Designing a nanobody against the protease Prp

The surface this nanobody covers on Prp, a ribosomal processing cysteine protease from Oscillospiraceae, is mostly helix, with neighbouring strands and a loop along one side. Hydrophobic side chains fill its middle, and acidic ones lie at either end.

Target sequence: MICADFFRNEHDRLVGFRITGHAGYADYGEDVCCASVSSAVMLTANTVTEAFKIKADVAVEENEIILRLENDSSEEGDKLILGLLTHLYFLAEEFSGRIKVTVRDN

Starting nanobody sequence: EVQLQESGGGLVQAGGSLRLSCAASGSIRVIFVMGWYRQAPGKQREVVAVIKSLRPPEYVDSVKGRFTISRDNAKNTVYLQMNSLKPEDTAVYYCNVFSFFLENNEEWGKGTLVTVSS

Predicted complex (target, then binder):
Amino acid sequence: MICADFFRNEHDRLVGFRITGHAGYADYGEDVCCASVSSAVMLTANTVTEAFKIKADVAVEENEIILRLENDSSEEGDKLILGLLTHLYFLAEEFSGRIKVTVRDN
Amino acid sequence: EVQLQESGGGLVQAGGSLRLSCAASGSIRVIFVMGWYRQAPGKQREVVAVIKSLRPPEYVDSVKGRFTISRDNAKNTVYLQMNSLKPEDTAVYYCNVFSFFLENNEEWGKGTLVTVSS
Repeated sequence: MICADFFRNEHDRLVGFRITGHAGYADYGEDVCCASVSSAVMLTANTVTEAFKIKADVAVEENEIILRLENDSSEEGDKLILGLLTHLYFLAEEFSGRIKVTVRDN
Repeated sequence: EVQLQESGGGLVQAGGSLRLSCAASGSIRVIFVMGWYRQAPGKQREVVAVIKSLRPPEYVDSVKGRFTISRDNAKNTVYLQMNSLKPEDTAVYYCNVFSFFLENNEEWGKGTLVTVSS
């Protein structure tokens, strides 16, 4: 099961996420759900860091991807992370029981 | 936080039309799902129509082709156009919204009564 945890600050701005489970390159040919999540996460992370040049701490491991914005007041970072949250929410409906999406206080 | 205000209910003759509105007010960043539910006397609340971002609306079979749900994202407002009304459509109609930014992830309106006379 994939767990997608999104973190918000006291001003209800999204400041990061942690994706655990099959959030890497493993098993591309056997798990469309894992590939769909990994693709969306990497697109988001690259858009944050490379397209928008937003400073963020990114950690990528076999079963875990973490992104945290350095500036918790970044409006652009907040909206980009909100896009991923929204996408994974609806993706979780397509893969019933495979993806769990939560929003947590940071 | 978020308050839902329904309007548009009332008494209508069979075959008539009504348009329900539900405006979400308060501090909310995004509403993921908006919908209409109804509860007839002596029955349990049932889903009528649900609208999600970037997806086709979903309807209970008994209202397909007669009811249309629509959404104005700029106003955080959902509508239910009810055509060809039947006495069986008599119920209290409730607005419901889902968002991760709500305390319990959802909020309900107080309901609006629709009465369809034969």

Numbering runs sequentially along each chain rather than following an antibody scheme. All structures and changes in binding here come from computation, not experiment. Mutations are always in the nanobody, and each design builds on the best design so far, initially the starting sequence.

What does R29S/F98L do? It comes out far behind in the prediction. In the starting design, R29 in CDR1 forms a salt bridge with target D78 and a hydrogen bond to the backbone of target D12, while F98 in CDR3 rests against target Y89. The mutant has no reliable pose, but serine's lack of charge and reach is a plausible cause.

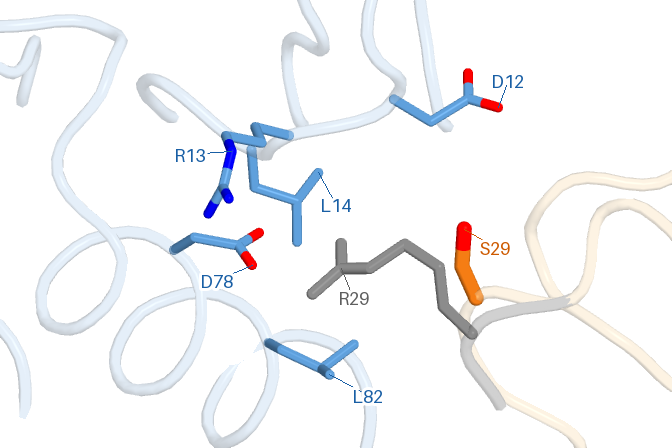
R29S near target D12 and D78, with the old side chain gray, the new one orange and target residues blue. In every panel, a dashed line is a polar contact in that particular model; some don't hold up in repeat predictions, and the text doesn't count them.

How does R29Y/S53V/F100L fare? Predicted affinity is lower. Besides removing the arginine, it alters CDR2's contact with target F90 and shrinks the CDR3 side chain lying on target L85, Y89, V101 and V103. With no dependable pose, the three effects cannot be separated.

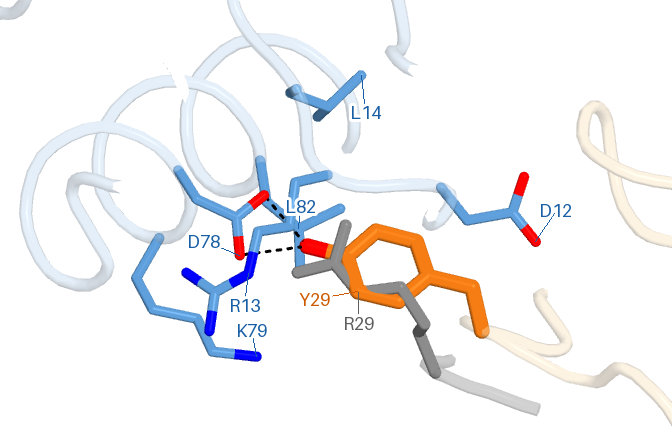
R29Y near target D12, D78 and L82.

What follows from V30Y/F101Y? The pair is expected to hurt. The nanobody's F101 sits against target L14, L82 and L85, whereas tyrosine lies against target D12, and R29 loses its own packing there. The added hydroxyl may suit that leucine patch poorly. Position 30 only grazes the target with either side chain.

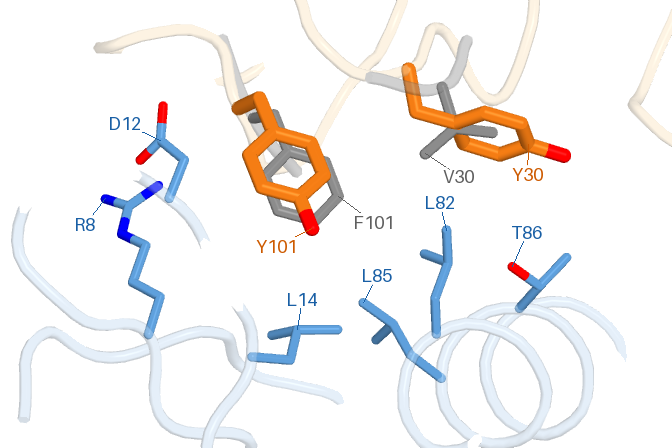
F101Y and V30Y with target D12, L14, L82, L85 and T86.

Where does R29G/S53N land? Far behind in the prediction. Glycine has no side chain to offer target D78, and asparagine puts a larger polar group where serine meets target F90. The pose is too uncertain to show which matters more.

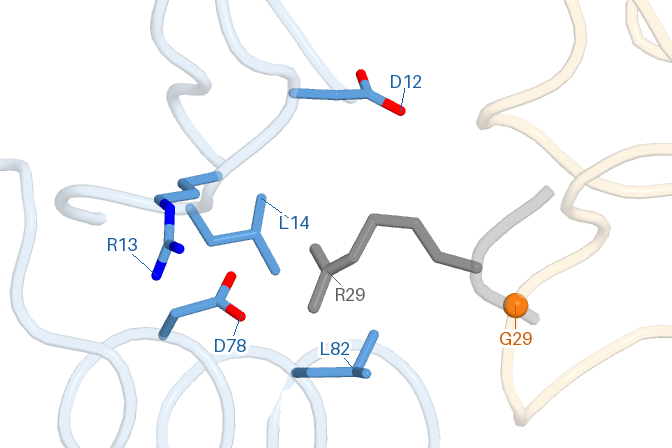
R29G, laid onto the earlier pose, near target D12 and D78.

What happens with F32L/S53P/F100L? This design comes out ahead in the prediction, and all three mutations are carried forward. In CDR1, L32 keeps target T86 and Y89 and exchanges L85 for F90. P53 still meets F90, and L100 only brushes the phenylalanine's former partners. Nearby, nanobody V30 gains target L82 and F101 gains target V103, while V33 leaves target Y89. Smaller side chains and a stiffer CDR2 may let the loops settle better, though no one mutation can be credited.

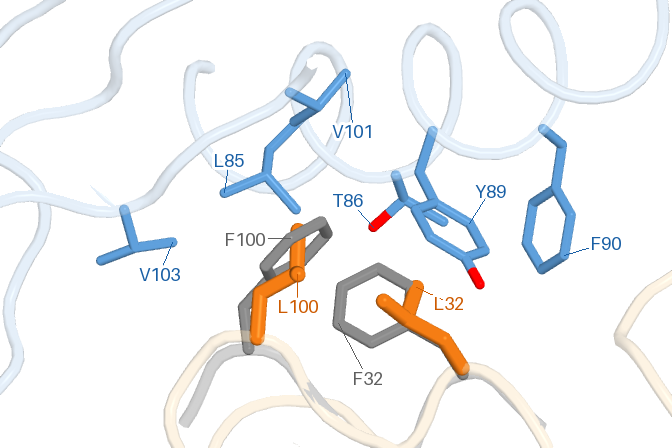
F100L and F32L with target L85, T86, Y89, F90, V101 and V103.

What is the effect of R55F/F101W? Predicted affinity drops. Phenylalanine at 55 in CDR2 keeps the contact with target F90 but gives up arginine's salt bridge to E94. Tryptophan at 101 gains a hydrogen bond to target D12 and loses L14. The new bond apparently does not make up for the losses.

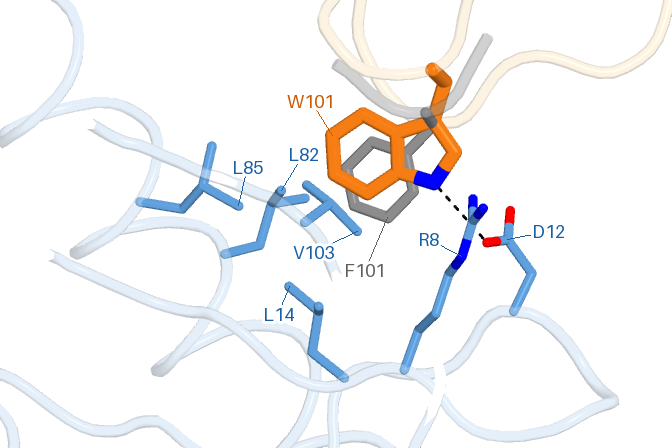
F101W with target D12, L14, L82, L85 and V103.

How about R29A/L32S/R55Y? It is expected to hurt badly, and no trustworthy pose emerges. It removes the arginines that pair with target D78 and E94 and puts a small polar residue where leucine covers target T86, Y89 and F90. Any of these could contribute.

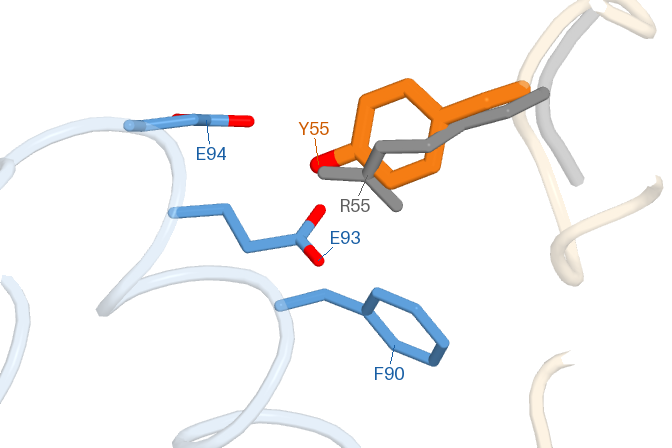
R55Y, laid onto the earlier pose, near target F90, E93 and E94.

What does I28T/E103P change? Predicted affinity is higher, and this becomes the best design so far. Neither position, in CDR1 and CDR3 respectively, touches the target steadily before or after. Yet nanobody V33 gains target F90 and F101 gains target R8 and D12, while V30 leaves target L82. The effect seems indirect, perhaps through loop shape or through removing a negative charge from a binder facing an acidic surface.

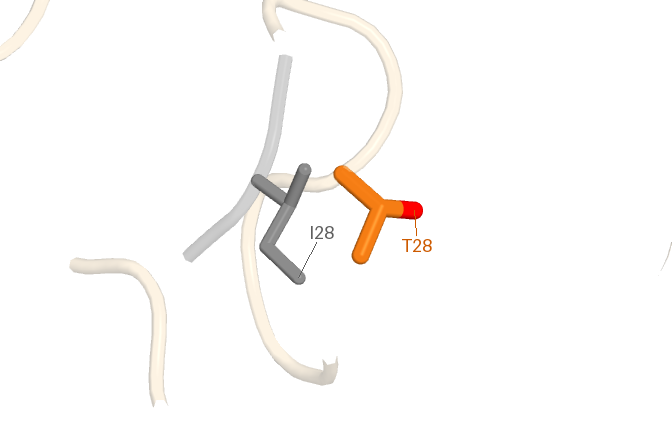
I28T, with no target residue close enough to be drawn.

How does R29H/L100I compare? It falls far behind in the prediction, without a reliable pose. Histidine is shorter than arginine and mostly uncharged, so probably a poor partner for target D78. Isoleucine also changes the shape of the side chain resting on target V101 and V103.

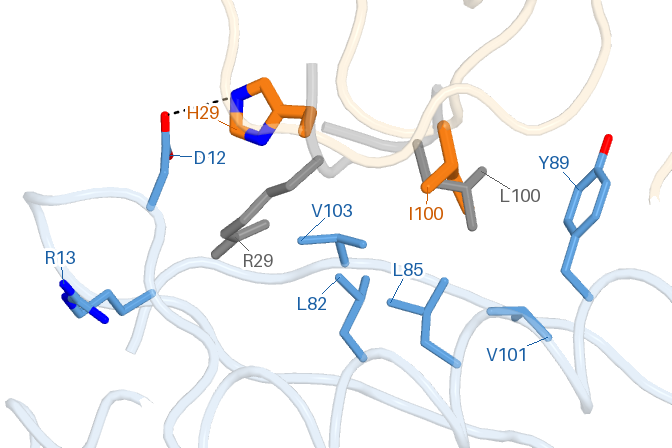
L100I and R29H with target D12, L82, V101 and V103.

What comes of R29Y/V33I? Predicted affinity is much lower. Tyrosine only skims target D12, and arginine's salt bridge, hydrogen bond and contact with target L82 all vanish. I33 meets target F90 just as valine does, which points to position 29 as the likelier cause. New contacts from nanobody V30 to target L82 and L100 to target Y89 do not compensate.

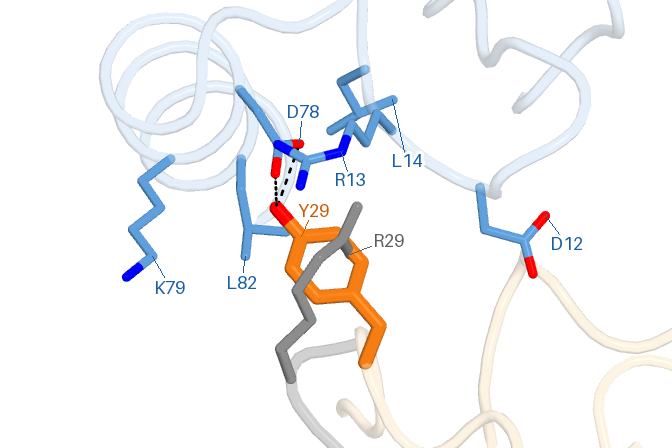
R29Y with target D12, D78 and L82.

Where does F98H/L100Y/F101Y stand? Well behind in the prediction, by a large margin. Three hydrophobic CDR3 side chains become more polar aromatics, facing target Y89, the strand valines, and L14 and L85. Burying their polar groups may be costly, but there is no dependable pose to check.

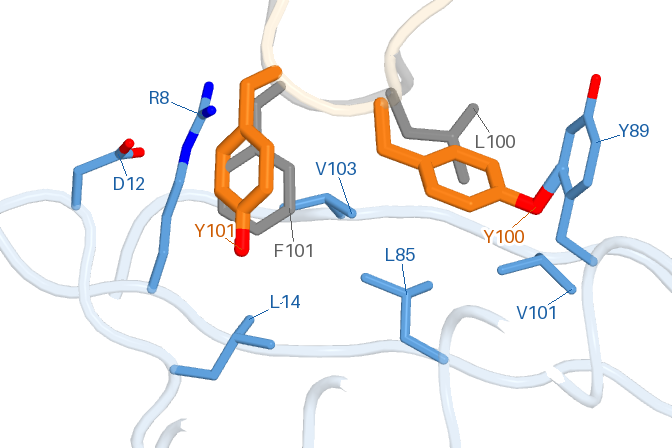
F101Y and L100Y with target L14, L85, Y89, V101 and V103.

What does S27D/L100S bring? A steep fall in predicted affinity, and an uncertain pose. S27 in CDR1 has no steady target contact, while L100 covers target V101 and V103. Serine probably leaves those valines poorly covered, and the added aspartate may be unwelcome near an acidic surface.

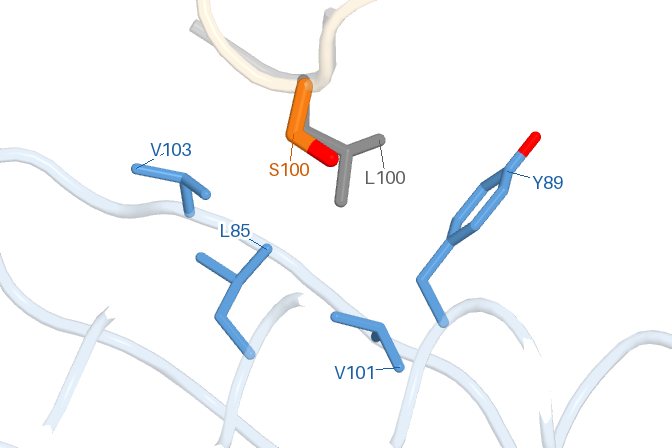
L100S with target L85, Y89, V101 and V103.

How does L32V/R55H turn out? It is expected to hurt a great deal. The shorter valine keeps target Y89 and F90 but no longer reaches L85 or T86. Histidine lies against F90 without arginine's hydrogen bond to that residue's backbone or its salt bridge to target E94. Both losses plausibly count.

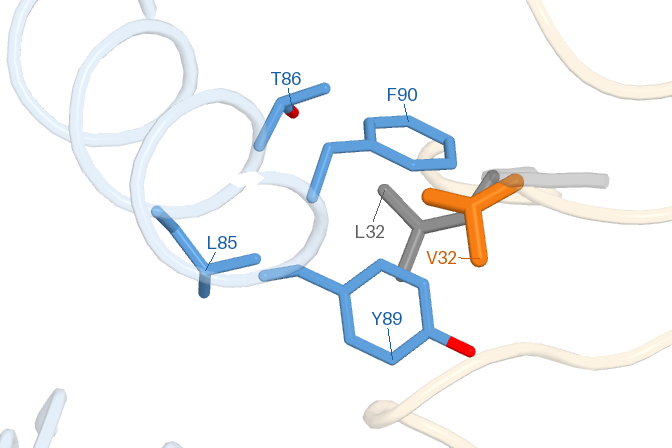
L32V with target L85, T86, Y89 and F90.

What about K52H/F98M? Predicted affinity is far lower. Histidine at 52 in CDR2 still touches target F90 but lacks lysine's salt bridge to E93, and nanobody V33 slips off F90. Methionine at 98 keeps the contact with target Y89, so the lost charge is the stronger suspect.

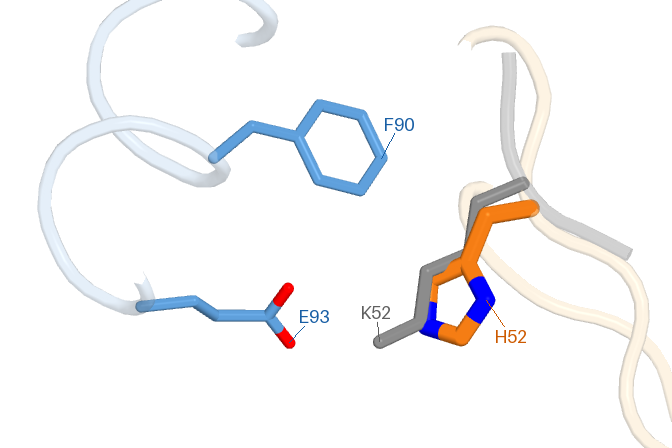
K52H with target F90 and E93.

What is the result of R29F/R55W? The design trails far behind in the prediction. No convincing pose is found, but neither aromatic ring can replace a salt bridge to target D78 or E94, suggesting that bulk is no substitute for charge here.

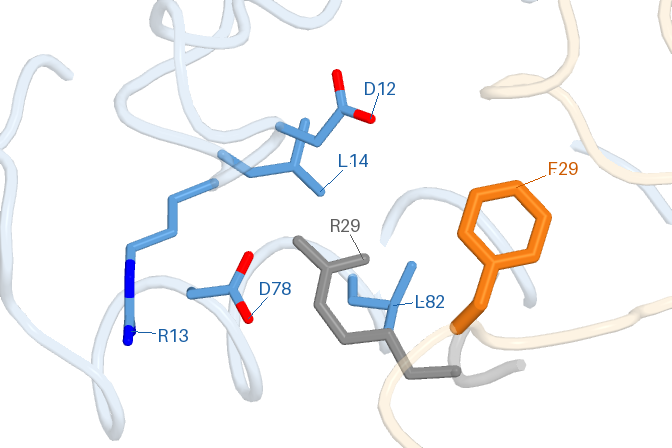
R29F, laid onto the earlier pose, near target D12, D78 and L82.

How does R55I/L100F perform? Predicted affinity falls sharply. The restored phenylalanine adds target L85 and Y89 to leucine's contacts, and CDR1 gains some packing too. However, I55 loses the bridge to target E94 and hardly reaches F90, which nanobody L32 and V33 also leave. The extra packing seems not to offset the weakening around F90.

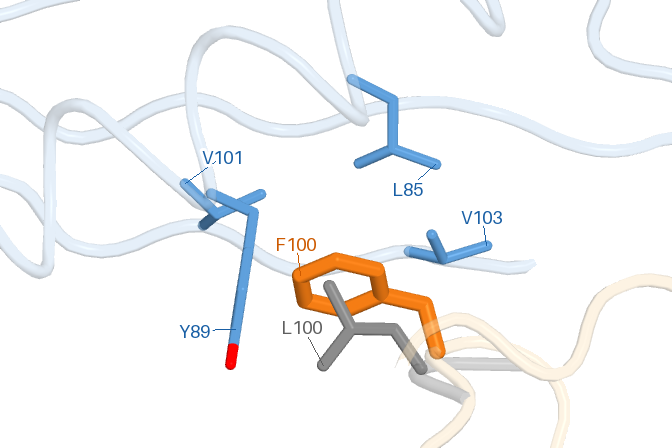
L100F with target L85, Y89, V101 and V103.

What do L100I/F101Y do together? They are expected to hurt considerably. Isoleucine keeps target V101 and V103 and adds T102. Tyrosine loses target L14 and L85, along with the backbone hydrogen bond that nanobody F101 makes to target R8. This second retreat from the leucines suggests that the hydroxyl is the problem, though isoleucine may share the blame.

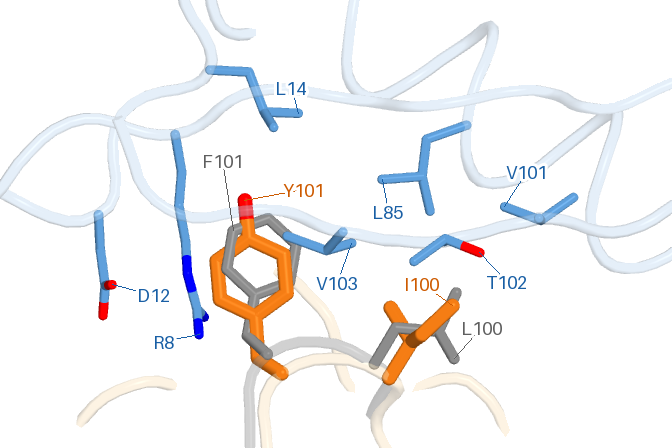
F101Y and L100I with target R8, L14, L85, V101, T102 and V103.

Where does R29Y/K52H end up? Far behind in the prediction, with no reliable pose. The side chains that pair with target D78 and E93 are both replaced, probably loosening the two ends of the interface at once.

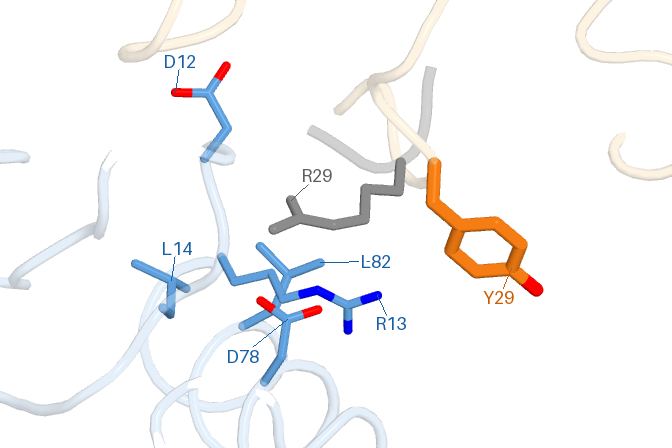
R29Y, laid onto the earlier pose, near target D12, D78 and L82.

What happens with V30G/F98L? Predicted affinity is higher, and both mutations are kept. L98 still rests on target Y89, and G30 only grazes target L82. Nanobody R29 regains packing on target D12, and L100 gains Y89. Smaller residues may give their neighbours room, although the contacts do not single out either mutation. F98L also appears in R29S/F98L, so its success here makes the lost arginine the likelier cause of that setback.

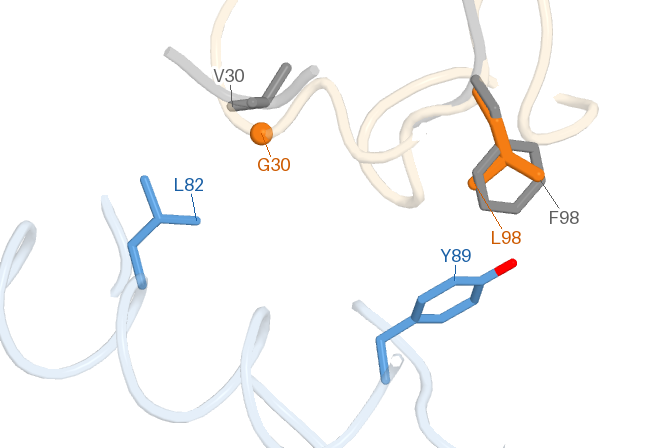
F98L and V30G with target L82 and Y89.

This is the best design overall, carrying I28T/V30G/F32L/S53P/F98L/F100L/E103P. Its predicted affinity is far higher than that of the start, and its interface is modelled with confidence.

Final nanobody sequence: EVQLQESGGGLVQAGGSLRLSCAASGSTRGILVMGWYRQAPGKQREVVAVIKPLRPPEYVDSVKGRFTISRDNAKNTVYLQMNSLKPEDTAVYYCNVLSLFLPNNEEWGKGTLVTVSS

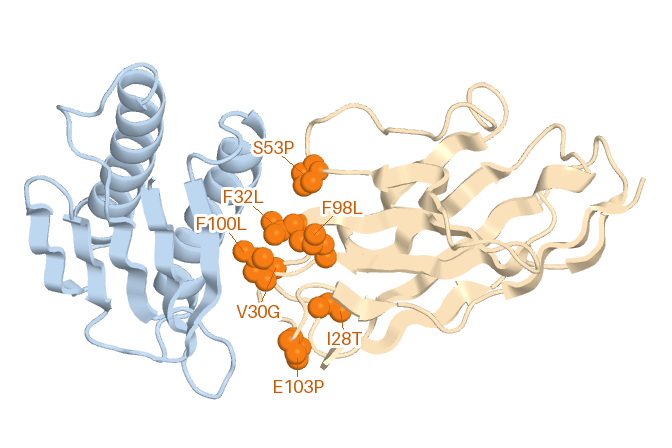
The final complex, with the target pale blue, the nanobody pale orange and changed side chains as orange spheres.

What, then, does this target want? The predictions favor long, positively charged side chains at the acidic ends: nanobody R29 for target D78 and the D12 backbone, and K52 for target E93. R55 also looks worth keeping, although its bridge to target E94 is not among the final design's listed contacts. Every design replacing one of these three comes out behind, though always with other mutations present.

In the middle, the predictions favor moderately sized hydrophobic residues: nanobody L32, V33 and P53 around target F90, L98 on target Y89, and L100 on target Y89, V101 and V103. Nanobody position 101 does best as phenylalanine, covering target L14, L82 and L85 while its backbone bonds to R8. Positions with little or no contact, such as nanobody 28, 30 and 103, also merit exploring.

The predictions argue against trading the positive charges for neutral side chains, shortening L32, putting polar groups into the hydrophobic CDR3 contacts, and assuming that a larger side chain will bind better.